Side-chain edits in a minibinder against a Streptomyces hydrolase

The target is a HAD-IA family hydrolase from an unclassified Streptomyces, possibly a single domain of the protein.

Target sequence: MTTETTSLRNLVIFDLDGTLIDSQRVMTSSFRLAYAQTVGPGEAPVGEFLKRLGQPFPDILNELGLPGEMYEVFRQLSSARVADVVTIPEAIEACHRLRAIGVDSAVITGKDRRRTEEILAHLAIGDLFSGLVAGDDDMPGKPAPDGVLALCERQGVAPGQTVVVGDSWVDIAAGFAAGARTVACGWGMGTKAELRGAQPDVYIAHPTELFGCLHGMLAQRSVPTTSDFAS

Starting binder sequence: MKKKKFEDLSESQKEPVITFALVLLSAYAGKMIEEKDIEKFSPELREAFERLLDRIVADKRGVSPEEVKELVRRIR

Predicted starting complex, target first:
Amino acid sequence: MTTETTSLRNLVIFDLDGTLIDSQRVMTSSFRLAYAQTVGPGEAPVGEFLKRLGQPFPDILNELGLPGEMYEVFRQLSSARVADVVTIPEAIEACHRLRAIGVDSAVITGKDRRRTEEILAHLAIGDLFSGLVAGDDDMPGKPAPDGVLALCERQGVAPGQTVVVGDSWVDIAAGFAAGARTVACGWGMGTKAELRGAQPDVYIAHPTELFGCLHGMLAQRSVPTTSDFAS
Amino acid sequence: MKKKKFEDLSESQKEPVITFALVLLSAYAGKMIEEKDIEKFSPELREAFERLLDRIVADKRGVSPEEVKELVRRIR
């Protein structure tokens, strides 16, 4: 006998770079080359670029005072190297396991839609995700909550039933501001200190922990239970 | 005392609260707002920022998005 006539749907929203895939070398080299082509000789501000990763690339350019035309050059250079992008296997396994238990997954990224779709197709993981918000979509990018809220609306899932997963403070900020729960991933580009500053609900150091963490959170409606990182 | 305030915290306890306030401002500004930006706040804006710090100390989930958005507007 069961009384499950209505159940709350759940959504997990993943960042792409540094969370599901490893693309740092491609992005760093593409940034350096785009800088050389549009700005000229001299040292590209790679440190300032990396600090801002997760935001839409045009926003990064604007914050750093770099020419807007760098955007197209960067896009072309990084697209040419899509074959150098690899999955983070345990994170992808977590997405498969979520699907197997009926939990929807979506992607939110600072990367433009075309490059994102190219990467998802190349890696053959696009079928895992029922939604995508890209950096060039017509809405404010991370750390703003707009992309998270848009995915919640499109999927018909309340932010309180949504978990945002990412490796950068911008992911945690966007999730928190949207009213979602947040998981910070220690295997990507953000340092533990940077992630701690954004006060995620959960911090996990290894991608093997991802599914267990999410499964536990989804069973436990809207109550943050870990304070190892945030306390 | 029933309400804990930012000023009552030790210096090491203050830093995470300031960092989180900057994260919240950044979320609603849609861009990074850093500690150096605080140095440029007017006295009135600094007072509003200190009220935000107090709210975070009390209950970070209870912080009003509208209060944060208003602060962001004044920074600009």
């Amino acid at each position: 006998m069961t009384t499950e006539t209505t159940s709350l749907r759940n959504l997990v929203i993943f960042d792409l770079d540094g969370t599901l895939i490893d693309s740092q070398r491609v992005m760093t080299s593409s940034f350096r080359l785009a800088y050389a082509q549009t700005v000229g000789p001299g040292e590209a501000p790679v440190g300032e670029f990396l600090k801002r990763l997760g935001q839409p690339f045009p926003d990064i350019l604007n914050e750093l005072g770099l020419p807007g035309e760098m955007y197209e050059v960067f896009r072309q250079l990084s697209s040419a190297r899509v074959a150098d992008v690899v999955t983070i296997p345990e994170a992808i396994e977590a997405c498969h396991r979520l699907r197997a238990i009926g939990v929807d997954s979506a992607v939110i990224t600072g990367k433009d839609r075309r490059r994102t779709e190219e990467i998802l197709a190349h890696l053959a993981i696009g079928d895992l995700f029922s939604g995508l918000v890209a950096g060039d979509d017509d809405m404010p990018g991370k750390p703003a909550p707009d992309g998270v809220l848009a995915l919640c609306e499109r999927q018909g899932v309340a932010p309180g039933q949504t978990v945002v997963v990412g490796d950068s403070w911008v992911d945690i900020a966007a999730g928190f501001a949207a009213g979602a729960r947040t998981v910070a991933c220690g295997w990507g580009m953000g340092t533990k200190a940077e992630l701690r500053g954004a006060q995620p609900d959960v911090y996990i150091a290894h991608p093997t922990e991802l599914f267990g963490c999410l499964h536990g959170m989804l069973a436990q409606r809207s109550v943050p239970t870990t304070s190892d990182f945030a306390s | 005392m029933k309400k804990k305030k930012f000023e009552d915290l030790s210096e090491s306890q203050k830093e995470p609260v300031i960092t989180f306030a900057l994260v919240l401002l950044s979320a609603y500004a849609g861009k990074m707002i850093e500690e150096k930006d605080i140095e440029k706040f007017s006295p009135e804006l600094r007072e509003a920022f200190e009220r935000l710090l107090d709210r975070i100390v009390a209950d970070k989930r209870g912080v009003s998005p509208e209060e944060v958005k208003e602060l962001v507007r004044r920074i600009r």

All structures and effects on binding described here are estimates from a structure prediction model, and none has been measured.

The first variant is V23F/A27G/R61A, and it is predicted to bind far more loosely than the starting design. In the binder's first helix, V23 rests against target A173 and A198, and A27 against A173. The binder's loop residue R61 lies on target F176, hydrogen-bonds to the backbone of A180 and forms a salt bridge with D201. The variant has no reliable binding position, and crowding at 23, a loosened helix at 27 or the missing arginine could each be responsible.

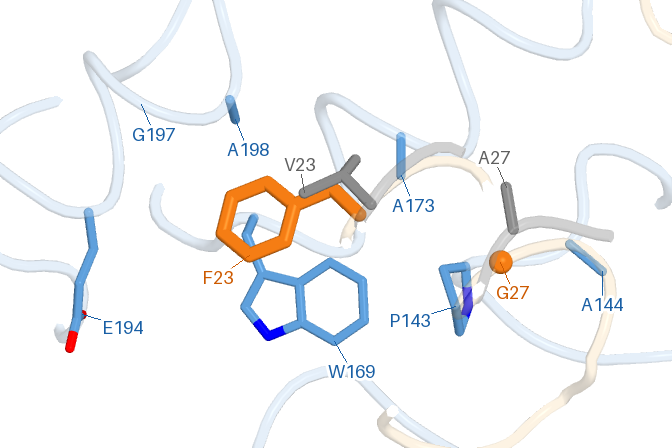
V23F and A27G near target W169, A173 and A198, with old side chains in gray, new ones in orange and target residues in blue. In every panel, a dashed line is a polar contact in that particular model; only those that persist from model to model count as bonds in the text.

When T19A/A27G is applied, binding is expected to weaken sharply. Binder T19, in the same helix, originally touches target G197, but the model cannot place this variant with confidence. Glycine removes the methyl group that meets target A173 and generally destabilizes helices, though its effect cannot be separated from that of T19A.

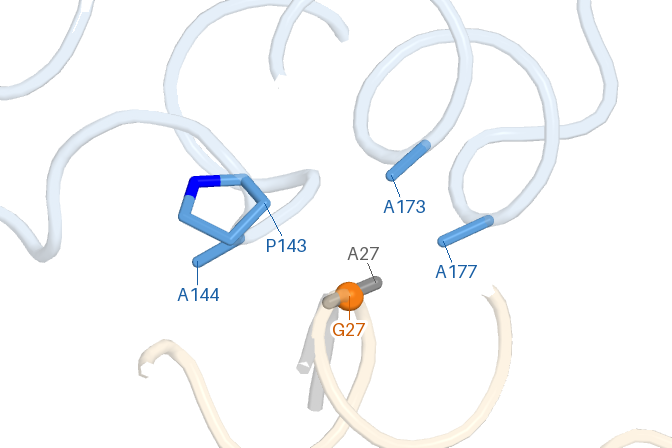
A27G near target A144, A173 and A177.

In the model, M32K/R61A appears to compromise binding severely. The binder's loop residue M32 lies against target K51, R52 and W169, so lysine would bring a positive charge toward two others, while alanine at 61 cannot keep the salt bridge. Either could explain why no dependable complex emerges.

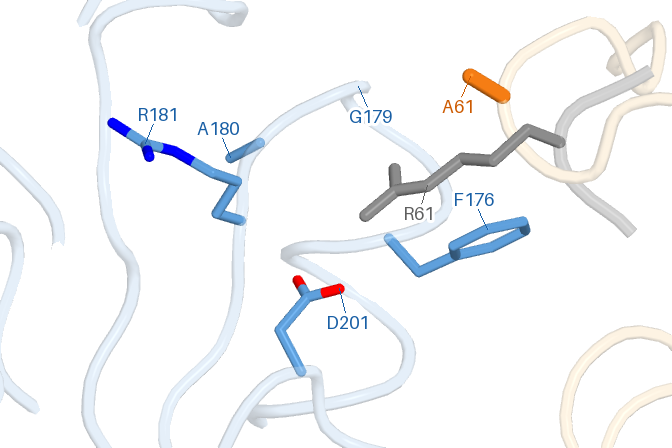
R61A near target F176, A180 and D201.

The A58K variant brings neither gain nor loss in predicted binding. Position 58, in the binder's third helix, makes no lasting contact with the target as alanine or as lysine, which probably explains the tolerance. The starting design remains the current lead.

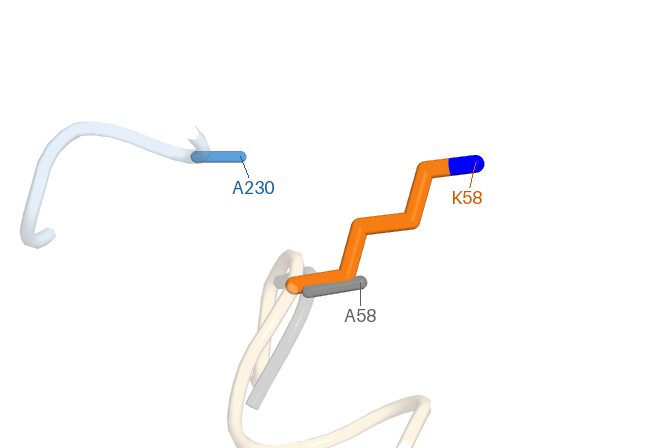
A58K near target A230.

With P16L/V23M, the binder is predicted to hold the target more tightly than the current lead does. Binder P16 only grazes target Q199, and leucine grazes G197 as well. Methionine at 23 keeps the contacts with target A173 and A198 and extends to W169 and F176. The gain may come from this wider nonpolar contact, from replacing a proline in the helix, or from both. The two edits are carried forward.

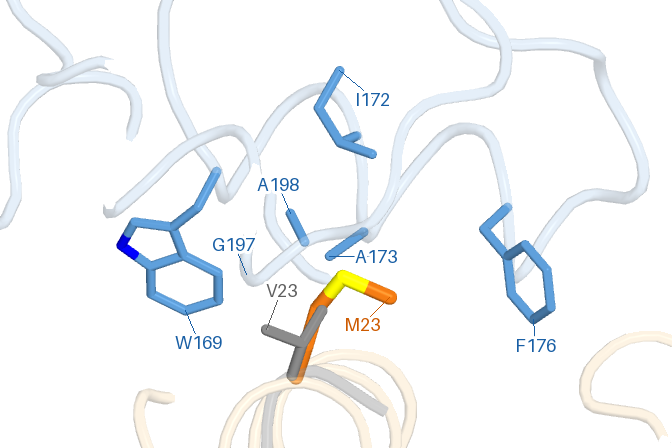
V23M near target W169, A173, F176 and A198.

When L16F is applied, the modelled association weakens greatly. Phenylalanine settles against target G197, where leucine makes only light contact with G197 and Q199. The contacts do not explain so large a loss, although a rigid ring may fit this edge of the site poorly.

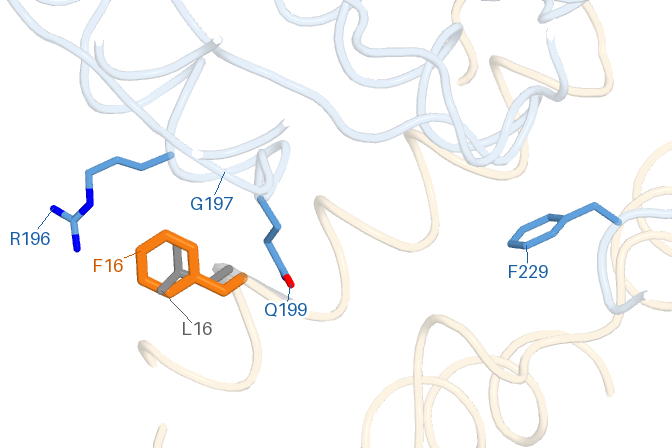
L16F near target R196, G197 and Q199.

According to the prediction, T19S appears to improve binding. Serine keeps the contact with target G197, and binder L16 now lies against target R196. Glycine leaves the target's backbone exposed, so dropping threonine's methyl group may let the helix settle more snugly against it. This variant becomes the current lead.

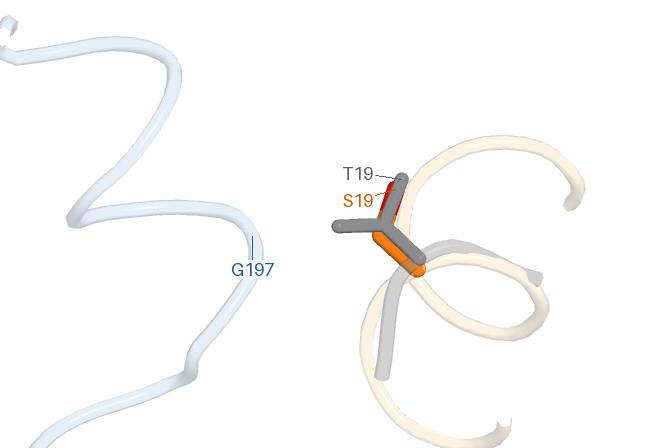
T19S near target G197.

The S26P/R61M variant is set aside, since it is predicted to bind much worse, with no trustworthy placement. Binder S26 touches target W169 from within the first helix, which proline would tend to distort. Methionine at 61 might still cover target F176, but it cannot supply arginine's charge or side-chain hydrogen bonds.

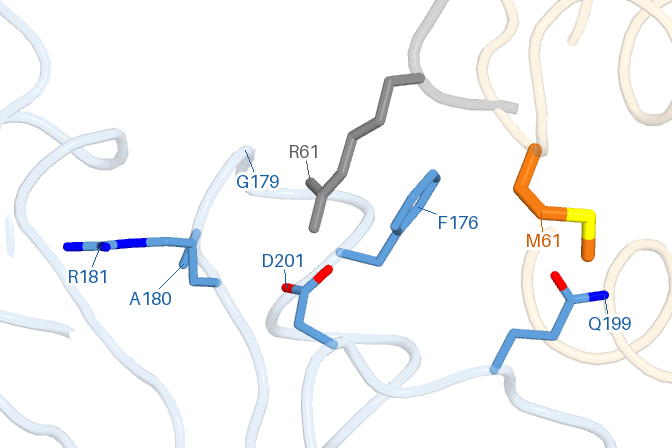
R61M, laid onto the earlier design's pose, near target F176, A180 and D201.

The next variant is V17A/A27E, and it is computed to be a far looser binder than the current lead. Binder V17 merely brushes target Q199, whereas A27 sits against A173. Forcing a longer, charged side chain onto that nonpolar patch plausibly explains the lack of a settled complex, but V17A may contribute.

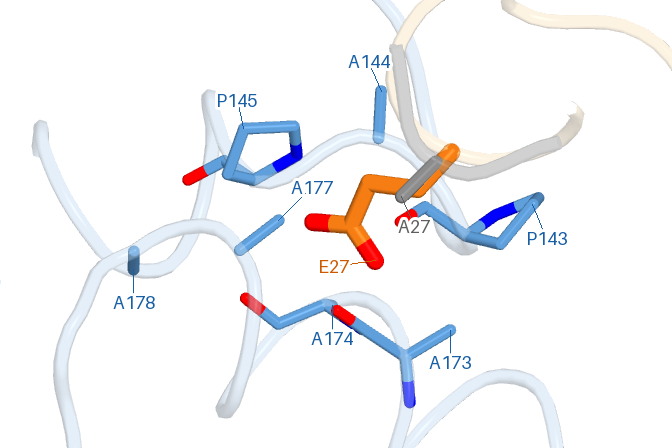
A27E, laid onto the earlier design's pose, near target P145, A173 and A177.

When K60Y is applied, the predicted hold on the target weakens drastically, leaving no credible binding position. The binder's loop residue K60 lies along target F176 and hydrogen-bonds to Q199, including its backbone. This edit alone is enough for the loss, which suggests that a stiff ring cannot replace a flexible nonpolar stem ending in an amino group.

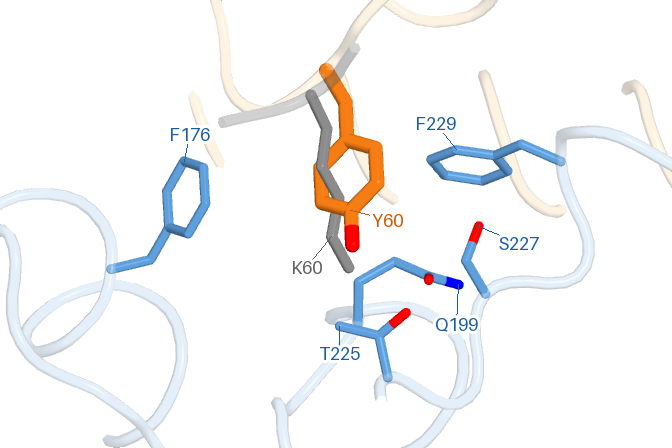
K60Y near target F176 and Q199.

As modelled, K3E/M23F/R61A appears to damage binding badly, and the binder's location becomes uncertain. Binder K3 has no persistent target contact, while M23 now fits among target I172, A173, F176 and A198. Phenylalanine may be too broad for that space, but the arginine at 61 is also removed, so the cause is unresolved.

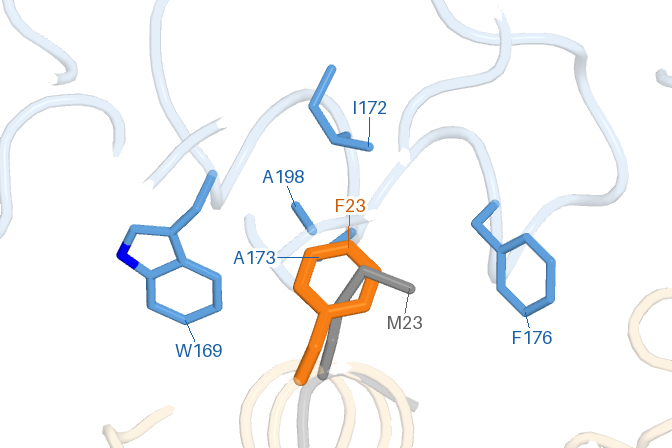
M23F near target I172, A173, F176 and A198.

The Y28S/G30L/K60E variant is dropped, with far poorer predicted binding and no well-defined complex. Binder Y28 rests on target A177 and hydrogen-bonds to its backbone, a reach that serine lacks. Leucine adds bulk where the binder's loop residue G30 skims target A144, and glutamate at 60 reverses the charge and cannot donate lysine's hydrogen bonds. Any of these could matter.

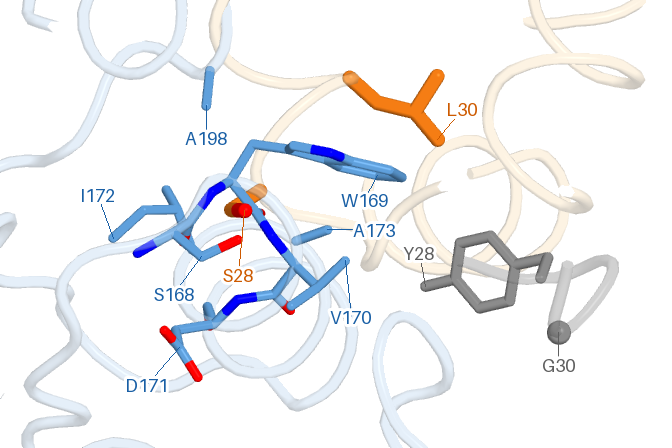
Y28S and G30L, laid onto the earlier design's pose, near target W169, I172 and A173.

With L16F/A27L/K60Y, the binder is expected to be much weaker than the current lead, and it cannot be positioned reliably. The edits alter the contacts with target R196, A173 and F176/Q199, respectively. Since L16F and K60Y each cause a large loss alone, the result says little about leucine at 27.

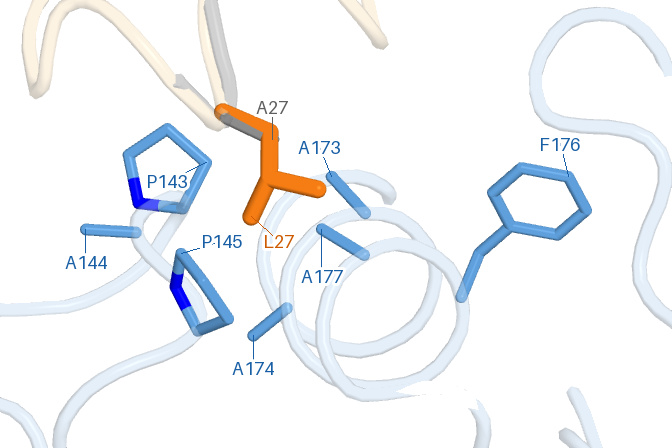
A27L, laid onto the earlier design's pose, near target P145, A173 and A177.

When F6W/R61A is applied, predicted binding falls steeply, again without a convincing placement. Binder F6 makes no sustained target contact, so the loss of R61's interactions with target F176, A180 and D201 is the more direct explanation. Tryptophan could nevertheless disturb the binder's own fold.

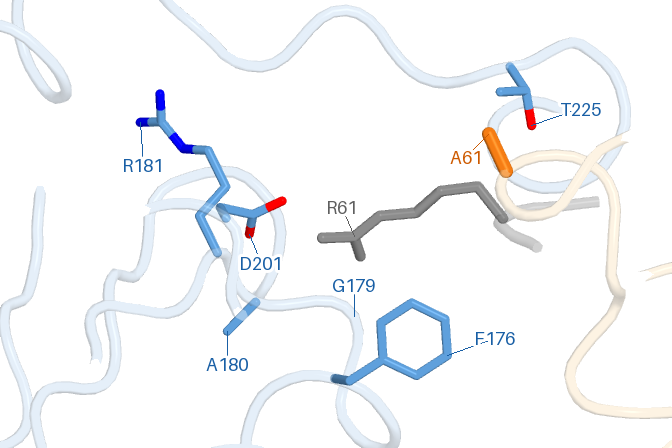
R61A near target F176, A180 and D201.

In the model, M23V/M32V/A58K appears to strengthen binding. Valine at 23 gives up target I172 and F176, keeps A173 and A198, and touches W169. Binder M32 by this stage contacts only target W169, and valine there adds E63, while K58 lightly brushes target S227. The earlier neutrality of A58K points toward the valines, but neither is tested alone. Methionine at 23 is evidently dispensable, and all three edits pass into the current lead.

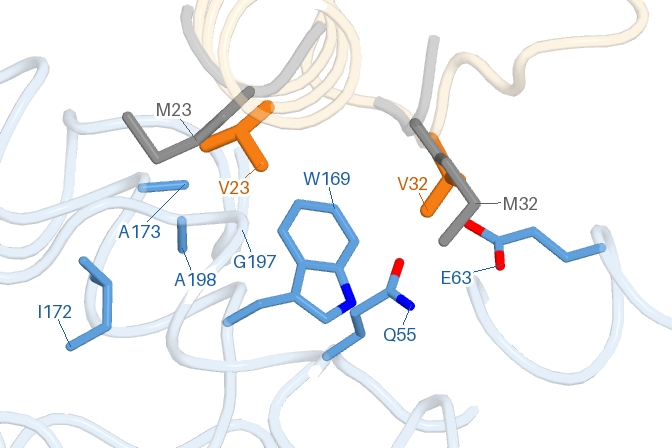
M23V and M32V near target E63, W169, A173 and A198.

The L16M/A27V/D59L variant is discarded, as it is predicted to bind far worse and finds no clear position. In the current lead, binder L16 lies against target R196, A27 meets A173, and the loop residue D59 grazes T226 and S227. A branched valine may crowd the close approach at 27, although the other edits could contribute.

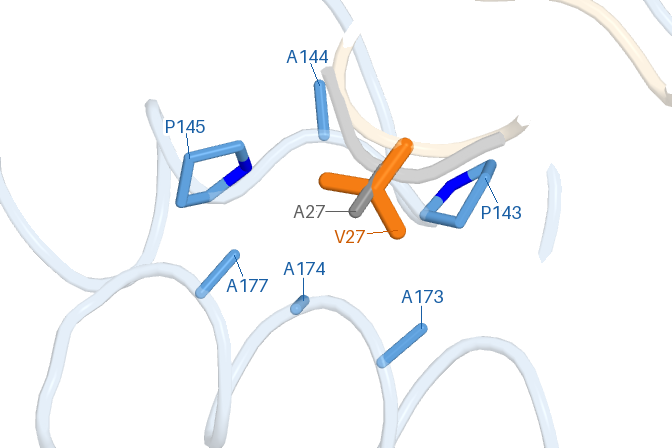
A27V, laid onto the earlier design's pose, near target P145, A173 and A177.

The best design overall carries P16L/T19S/M32V/A58K, with valine restored at 23. It is predicted to bind far better than the starting design, through a confidently modelled interface.

Final binder sequence: MKKKKFEDLSESQKELVISFALVLLSAYAGKVIEEKDIEKFSPELREAFERLLDRIVKDKRGVSPEEVKELVRRIR

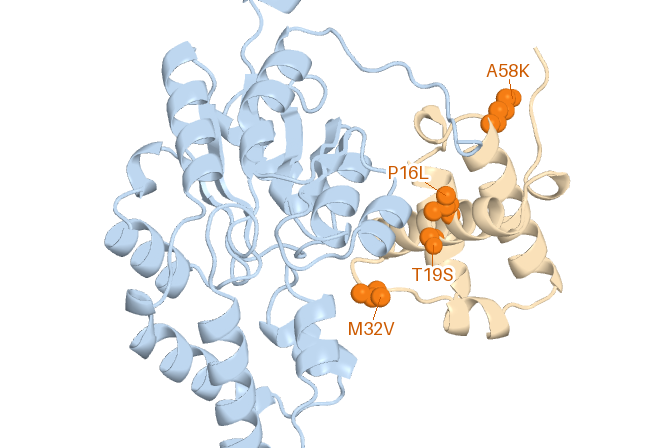
The final complex, with the target in pale blue, the binder in pale orange and side chains that differ from the start as orange spheres.

For this target, the predictions favor a largely nonpolar helix face laid across W169, A173, F176, A177, G197 and A198. On the binder, F20 and L24 cover target F176, and F20 also forms a backbone hydrogen bond with G197, although neither position is varied. Leucine is favored at 16, serine at 19, and valine or methionine at 23. S26 and V32 meet target W169, A27 offers a small side chain to A173, and Y28 reaches the backbone of A177. Beside the helix, binder K60 and R61 supply long, positively charged side chains that lie on F176 and make polar contacts with Q199, A180 and D201.

The clearest edits to avoid are phenylalanine at 16 and tyrosine at 60, each predicted to be very costly alone. Every variant that replaces A27 or R61, or puts phenylalanine at 23, also fares much worse, but always alongside other edits, so those preferences are less certain.